Substitutions in a minibinder directed at a bacterial SnoaL-like protein

The target was a bacterial SnoaL-like domain-containing protein, and the sequence used may represent a single domain of it.

Target sequence: MQTAKTPAQLASFVSPQMVKEKRRDDWLALFAEDGVVQDPVGPSPFDPSGQGHRGKAAIAGFYDNIISKGGDFDFTIHASYPCGDECANVWVGRTTGPDGTVNETPMVTIYKVDSAGKILSLRAFWDFSRLLERMGN

Starting binder, 94 residues: SFLITFLNIFANNLIQGNLSLAEMVDFDKLEKKLKKYLGSPKSNKKANRRVLKAFEEALKAIKERLKTADPEYRKKLERAKKGVKRLIAALKAH

Here is the predicted structure of the unmutated complex.
């Protein structure tokens, strides 16, 4: 794992690592109290209004109802672009189900942090329609 | 397949009152895919029972919400209820 150049890049590396290690409370601690998660960005079945999971209670709900239900998680970061208090990553998330089947989701994520390095915004861009196609749609 | 993982997420969204997945999925195709998985050597009995229990909880949550639903929300809940009952029946048959 490459050494992070900025607090935003560090947050962007640590965040998926906490998910991989199933470290719920450590993952939640990465966020500012008024942090927002959009995953995916825009209106979607995981966020019908598209307004995001706002505040730690809503972010914890996203973890408990979606992340923790996703099976074993691993990831590969292909490129990482720290810019001031933000960082954009091109990466793939991999979930392994109980039957050993791996589902890969290519993503772009953008992290923004506050002056203490806490995540103010996590925006993940990925194609929900591909997920539905795999389920038979 | 990712199917059992997806179904677990789906059931938990329904428990929380989020009907978006139920509105988007094709229950005929999803049920067919589930039956194929359940009859395959990759089927995992422990994971299947967990999903079954989650959908049973989702069904209870849907029935509870039906008690106070306005007409538009009721229509969505009834579609979800019908689809969920089909998935439960498939899981119980195996």
């Amino acid at each position: 794992m490459q050494t992070a150049k900025t607090p935003a890049q560090l947050a962007s590396f640590v965040s998926p690592q906490m998910v991989k290690e199933k470290r719920r409370d450590d993952w939640l601690a990465l966020f500012a109290e008024d942090g927002v998660v959009q995953d995916p960005v825009g209106p979607s079945p995981f966020d019908p209004s598209g307004q995001g999971h706002r505040g730690k209670a809503a972010i914890a709900g996203f973890y408990d109802n979606i992340i923790s239900k996703g099976g074993d998680f691993d990831f590969t970061i292909h490129a990482s672009y720290p810019c001031g208090d933000e960082c954009a990553n091109v990466w793939v998330g991999r979930t392994t189900g109980p039957d050993g089947t791996v589902n890969e989701t290519p993503m772009v994520t953008i992290y923004k942090v506050d002056s203490a390095g806490k995540i103010l915004s996590l925006r993940a861009f990925w194609d929900f329609s591909r997920l539905l196609e795999r389920m038979g749609n | 397949s990712f199917l059992i993982t997806f179904l677990n997420i789906f059931a938990n969204n329904l428990i929380q009152g989020n009907l978006s997945l139920a509105e988007m999925v094709d229950f005929d195709k999803l049920e067919k895919k589930l039956k194929k998985y359940l009859g395959s050597p990759k089927s995992n009995k422990k994971a299947n029972r967990r999903v079954l229990k989650a959908f049973e909880e989702a069904l209870k949550a849907i029935k509870e919400r039906l008690k106070t639903a306005d007409p538009e929300y009721r229509k969505k809940l009834e579609r979800a209820k019908k689809g969920v009952k089909r998935l439960i029946a498939a899981l119980k048959a195996h």

The site on the target combined nonpolar loop residues (Pro45, Phe46, Pro48), a helical stretch from Asn65 to Gly70, and a C-terminal helix bearing Phe128, Leu131, Leu132, Arg134 and Met135. The chain end (Gly136, Asn137) and a strand-and-loop segment including Pro98, Asp99, Thr101 and Asn103 completed it. The binder approached mainly through its first three helices and adjoining loops.

All structures and effects reported here were predicted by modelling and, however plausible, have not been verified by experiment. Each mutant was made from, and compared with, the best design available at that point, termed the template.

1. Changing asparagine 13 to leucine, in binder helix 1, gave a large predicted gain in binding. The asparagine had only grazed the target's Pro45, Phe46 and Ile66, whereas the leucine packed against Phe46 and Ile66. A polar amide is a poor partner for aromatic and aliphatic side chains, so the gain probably came from covering this patch with a hydrophobic residue of similar size. The mutant became the template.

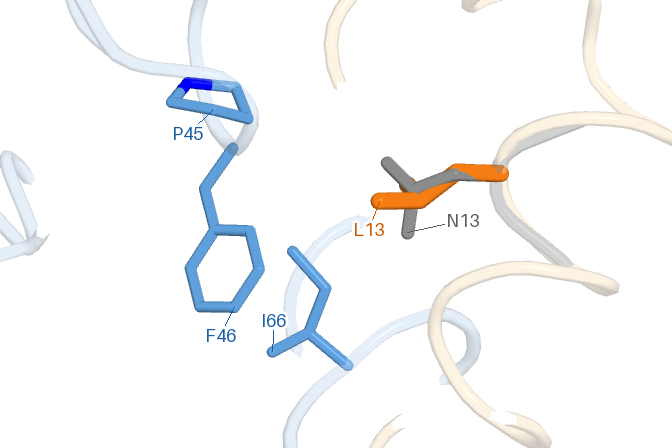
Binder asparagine 13 (gray) to leucine (orange), with target residues Pro45, Phe46 and Ile66 in blue. These views use one predicted model apiece and draw its polar contacts as dashes; some don't hold up in repeat predictions, and the text doesn't count them.

2. The mutant with asparagine 18 changed to serine was expected to be a weaker binder. From the loop after binder helix 1, Asn18 had formed a hydrogen bond to the backbone of target Pro45; the serine made only marginal contact with that proline. Although serine can also donate a hydrogen bond, it was probably too short to reach. Asn18 was retained.

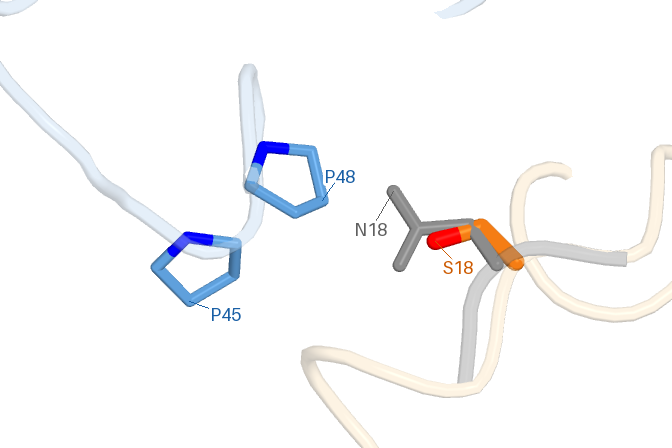
Binder asparagine 18 to serine, beside target Pro45 and Pro48.

3. Substitution of leucine 21 to phenylalanine, in binder helix 2, led to a predicted loss. The leucine had rested on the target's Pro45 and Phe128, and the phenylalanine kept these partners while adding Phe46 and Leu132. Wider contact thus did not yield a better design. The contacts alone did not explain this, though the rigid ring may have crowded a space that leucine already fitted. The template was unchanged.

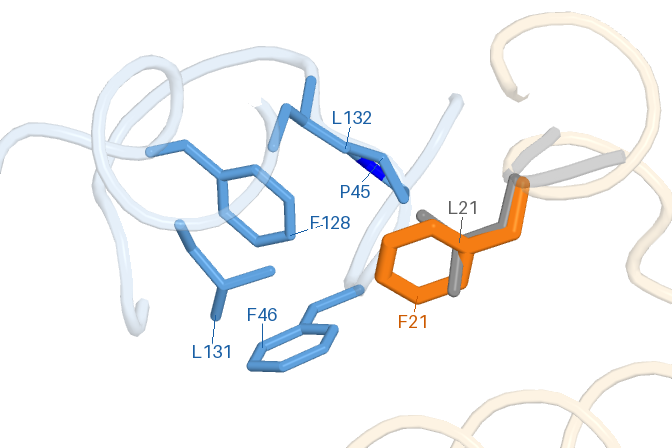
Binder leucine 21 to phenylalanine, among target Pro45, Phe46, Phe128, Leu131 and Leu132.

4. A predicted gain followed the change of asparagine 12 to serine in binder helix 1. In the template, the asparagine had hydrogen-bonded to the backbone and side chain of target Asn65 and packed against Asn65 and Lys69. The serine kept only the backbone hydrogen bond and the packing on Lys69. Reduced contact did not itself account for the gain, but a smaller, less flexible side chain may have made the backbone bond at lower cost. Ser12 joined Leu13 in the template.

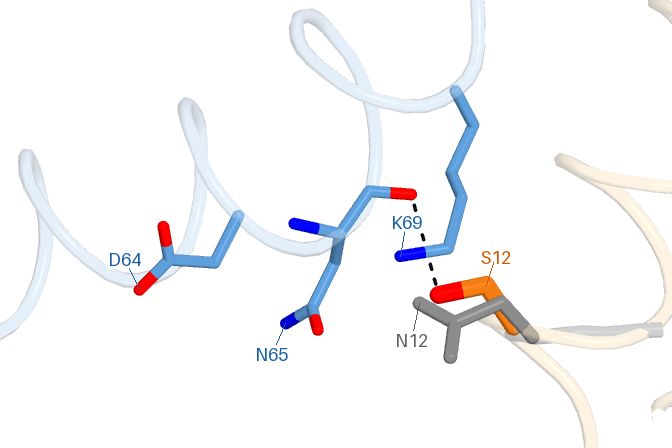
Binder asparagine 12 to serine, near target Asp64, Asn65 and Lys69.

5. With leucine 30 changed to isoleucine, in binder helix 3, predicted binding was about the same. The isoleucine packed against target Met135, which the leucine had scarcely reached. Nearby, binder Lys29 gained a hydrogen bond to the backbone of target Gly136, while binder Lys33 lost its bond to the backbone of target Arg134. These changes may have offset one another, and Leu30 was kept.

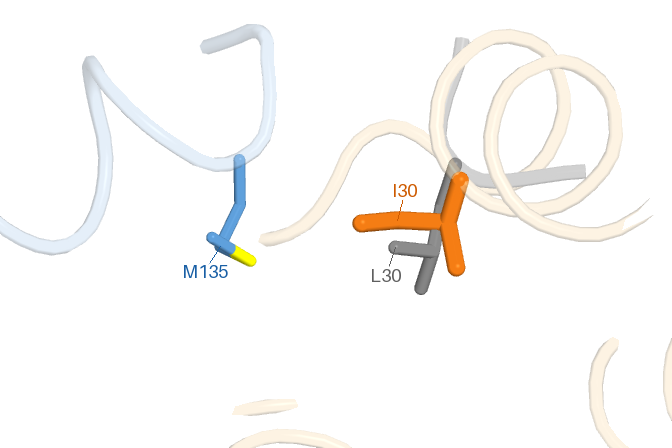
Binder leucine 30 to isoleucine, next to target Met135.

6. The substitution of aspartate 70 to serine had no appreciable predicted effect. Neither side chain at this binder loop position made persistent contact with the target. Removing a negative charge away from the interface appeared to matter little, and the substitution was not adopted.

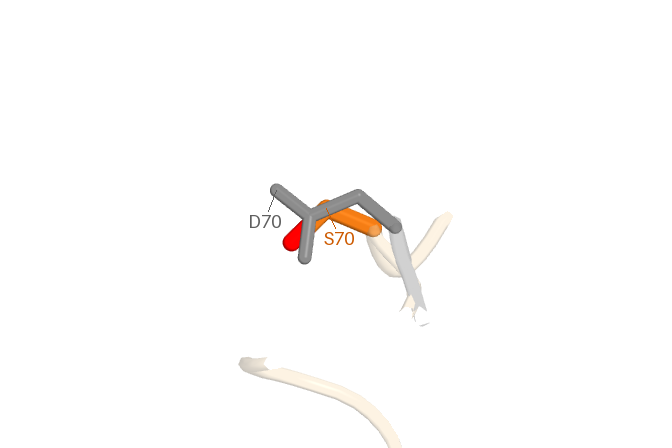
Binder aspartate 70 to serine, with no target residue close enough to be drawn.

7. Changing phenylalanine 2 to methionine, at the start of binder helix 1, left predicted binding essentially unaltered. The ring had lain against the target's Asn103, Leu131 and Met135. The methionine kept Asn103 and Met135 but lost Leu131, and further along the helix binder Ser12 gained a hydrogen bond to target Asn65. A flexible nonpolar chain seemed an adequate replacement for the ring, but without an advantage Phe2 stayed.

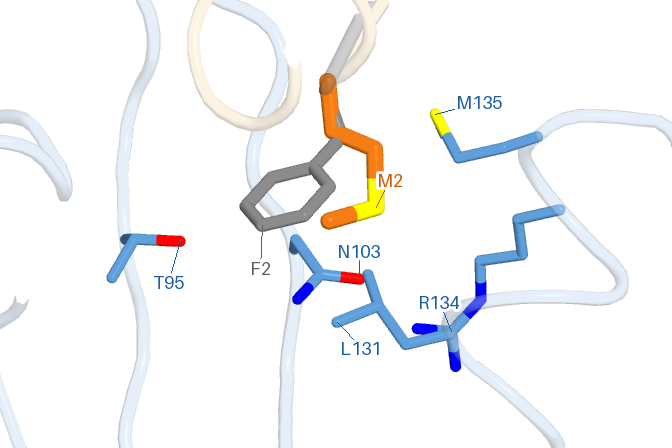
Binder phenylalanine 2 to methionine, with target Thr95, Asn103, Leu131, Arg134 and Met135.

8. The mutant carrying lysine 42 to methionine was expected to bind about as well as the template. Both side chains at this binder loop position packed against target Asp99. Methionine resembles the aliphatic stem of lysine but lacks its charge, so the result suggested that attraction to the aspartate contributed little. Lys42 was retained.

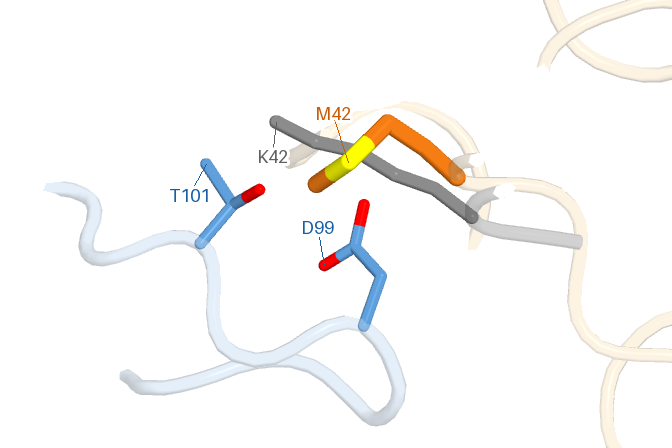
Binder lysine 42 to methionine, near target Asp99 and Thr101.

9. Neither a gain nor a loss was predicted for serine 20 to threonine in binder helix 2. The serine had packed on target Pro45, and the threonine extended this contact to target Pro48. Its extra methyl group was accommodated beside the proline rings but perhaps buried too little surface to matter. The template kept Ser20.

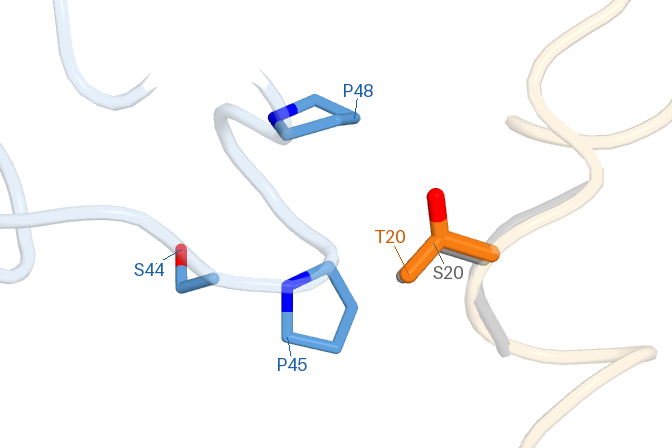
Binder serine 20 to threonine, beside target Ser44, Pro45 and Pro48.

10. Changing glutamine 16 to tyrosine, at the end of binder helix 1, produced a predicted loss. Each residue packed against target Asn65, so the contacts offered no clear explanation. The bulky ring found no additional partner and may have suited this polar neighbor less well than the flexible glutamine did. The substitution was discarded.

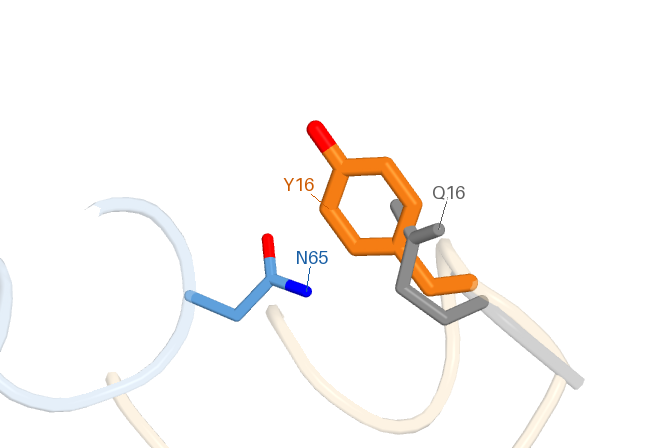
Binder glutamine 16 to tyrosine, next to target Asn65.

11. Substitution of serine 1 to arginine gave what was expected to be a weaker binder. At the binder's N-terminus, the backbone of Ser1 had hydrogen-bonded to the target's Asp99 and Thr101. The arginine lost these bonds and merely brushed target Arg134. Because the bonds had come from the main chain, the long side chain probably acted by shifting the terminus out of position. Ser1 remained.

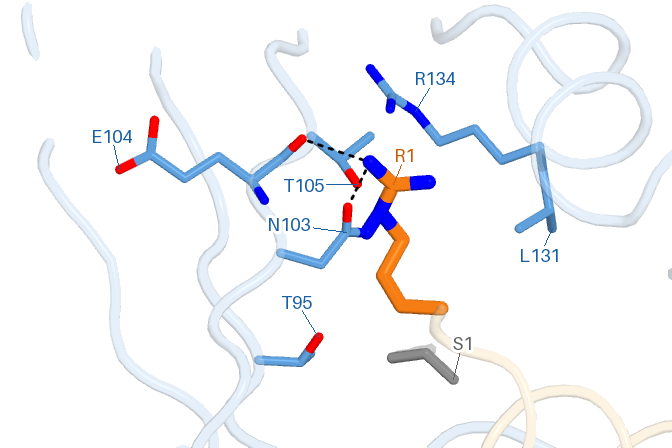
Binder serine 1 to arginine, with the old binder laid onto the new pose, near target Thr95, Asn103, Glu104, Thr105, Leu131 and Arg134.

12. For tyrosine 37 to tryptophan, in binder helix 3, the prediction was effectively unchanged. The tyrosine made only slight contact with target Asp99 in the template, whereas the larger indole packed against it. Laying more aromatic surface on a charged loop residue probably offered little hydrophobic benefit, and Tyr37 was kept.

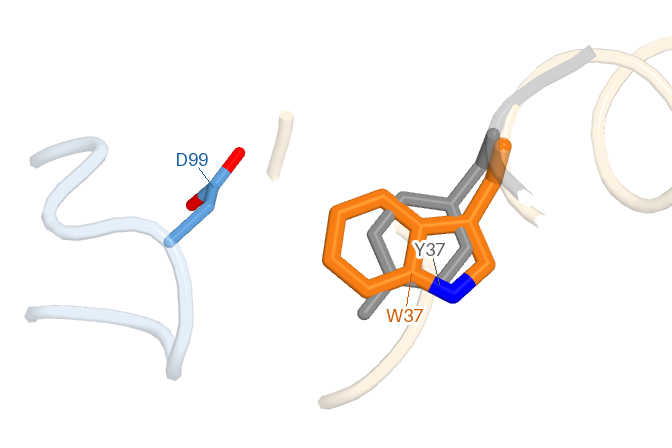
Binder tyrosine 37 to tryptophan, next to target Asp99.

13. Predicted binding held steady when methionine 24 was changed to threonine in binder helix 2. The shorter side chain gave up contact with target Pro45 but still packed on target Leu132, and the hydrogen bond from the binder backbone to target Asn137 persisted. The reach to Pro45, which binder Ser20 and Leu21 also covered, therefore appeared dispensable. Met24 stayed in the template.

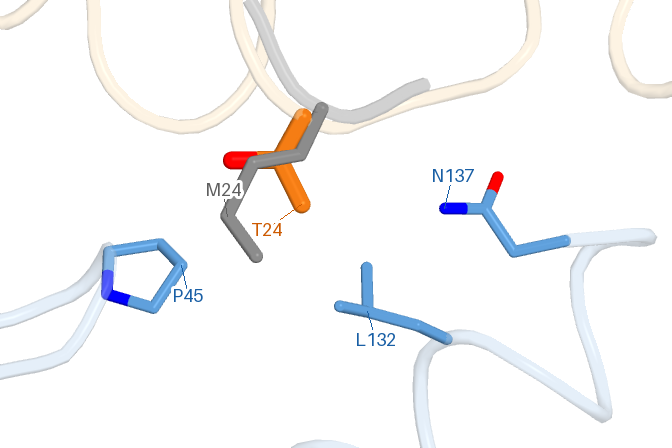
Binder methionine 24 to threonine, with target Pro45, Leu132 and Asn137.

14. The change of leucine 3 to isoleucine, in binder helix 1, brought a predicted gain. Both isomers only skimmed target Met135, so direct contact did not explain the result. The difference appeared in binder helix 3, where Leu30 now packed against that methionine. The β-branched residue may have adjusted how the binder's helices sat together, although similar packing at position 30 had brought no net benefit in mutant 5. Ile3 was carried forward with Ser12 and Leu13.

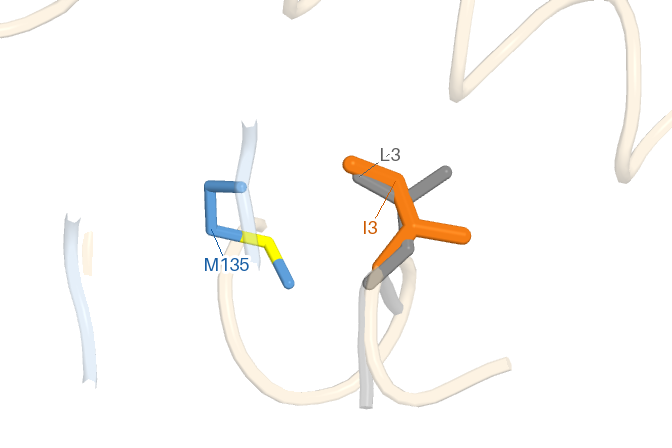
Binder leucine 3 to isoleucine, near target Met135.

15. Changing phenylalanine 2 to leucine was predicted to make little difference. The leucine kept contact with target Asn103 but exchanged the target's Leu131 and Met135 for Thr101 and Arg134. Binder Ser12 gained a hydrogen bond to target Asn65, while the backbone of binder Met24 lost its bond to target Asn137. Together with mutant 7, this suggested that position 2 tolerated different sizeable nonpolar side chains in somewhat different placements. Phe2 was again retained.

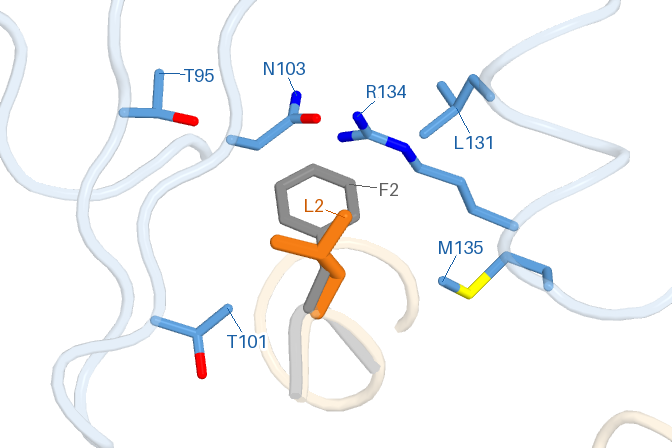
Binder phenylalanine 2 to leucine, with target Thr95, Thr101, Asn103, Leu131, Arg134 and Met135.

16. Substitution of isoleucine 4 to valine, in binder helix 1, was neutral in predicted binding. The valine still packed on target Pro98, but contacts shifted elsewhere. Binder Phe6 and Lys33 gained packing on the target's Leu132 and Gly136, respectively. Binder Asn18 lost contact with target Pro48, binder Tyr37 lost contact with target Asp99, and binder Asn44 lost its hydrogen bond to the backbone of target Pro98. The changes may have balanced out, and Ile4 was kept.

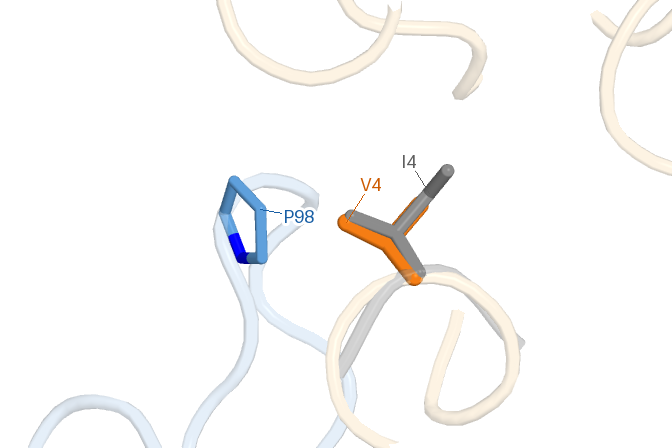
Binder isoleucine 4 to valine, against target Pro98.

17. A loss was predicted for serine 1 to glutamine. The binder's terminal backbone kept its hydrogen bond to target Thr101 but no longer bonded to target Asp99. As glutamine is uncharged, side-chain charge could not explain the losses with both this residue and arginine. More likely, a long side chain hindered the approach of the terminus to Asp99. The substitution was not adopted.

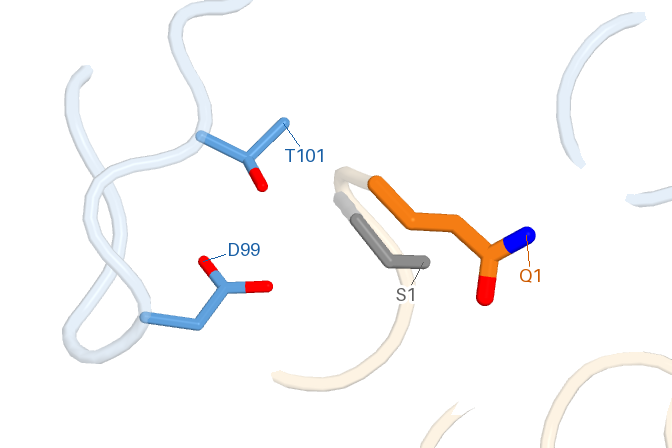
Binder serine 1 to glutamine, beside target Asp99 and Thr101.

The best design overall was mutant 14, which combined leucine 3 to isoleucine, asparagine 12 to serine and asparagine 13 to leucine. Its interface was modelled with confidence, and it was expected to be a much stronger binder than the starting design.

Final binder sequence: SFIITFLNIFASLLIQGNLSLAEMVDFDKLEKKLKKYLGSPKSNKKANRRVLKAFEEALKAIKERLKTADPEYRKKLERAKKGVKRLIAALKAH

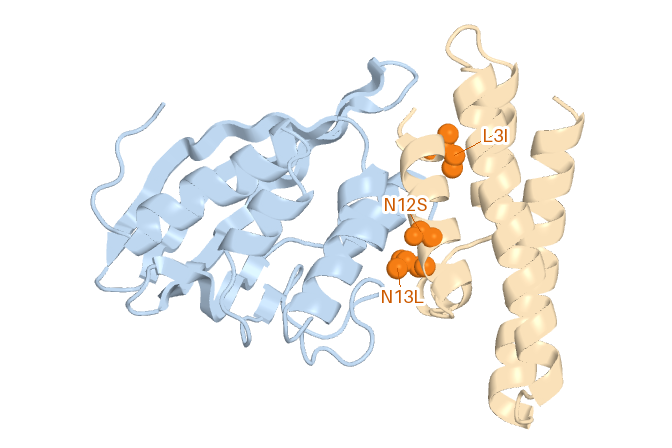
The whole final complex, with the target in pale blue, the binder in pale orange and side chains that differ from the start as orange spheres.

Taken together, the predictions favored a binder that covered the target's hydrophobic patches with well-fitting nonpolar side chains. The clearest case was leucine at binder position 13, against target Phe46 and Ile66. Leucine was also preferred to phenylalanine at position 21, against target Pro45 and Phe128. Beside target Met135, the models favored isoleucine at position 3, apparently indirectly, while position 2 accepted phenylalanine, methionine or leucine. Binder Phe6, Ile9 and Lys33 also packed at the interface but were not varied.

Polar positions appeared to need side chains of the right length: a small serine at binder position 1, letting the backbone bond to target Asp99 and Thr101; serine at position 12, for the backbone of target Asn65; and asparagine at position 18, to reach the backbone of target Pro45. Binder positions 4, 20, 24, 30, 37, 42 and 70 tolerated the replacements tried. The predictions argued against long side chains at position 1, asparagine at 13, shortening at 18 and the aromatic rings tried at 16 and 21, and they gave no reason to add contact for its own sake.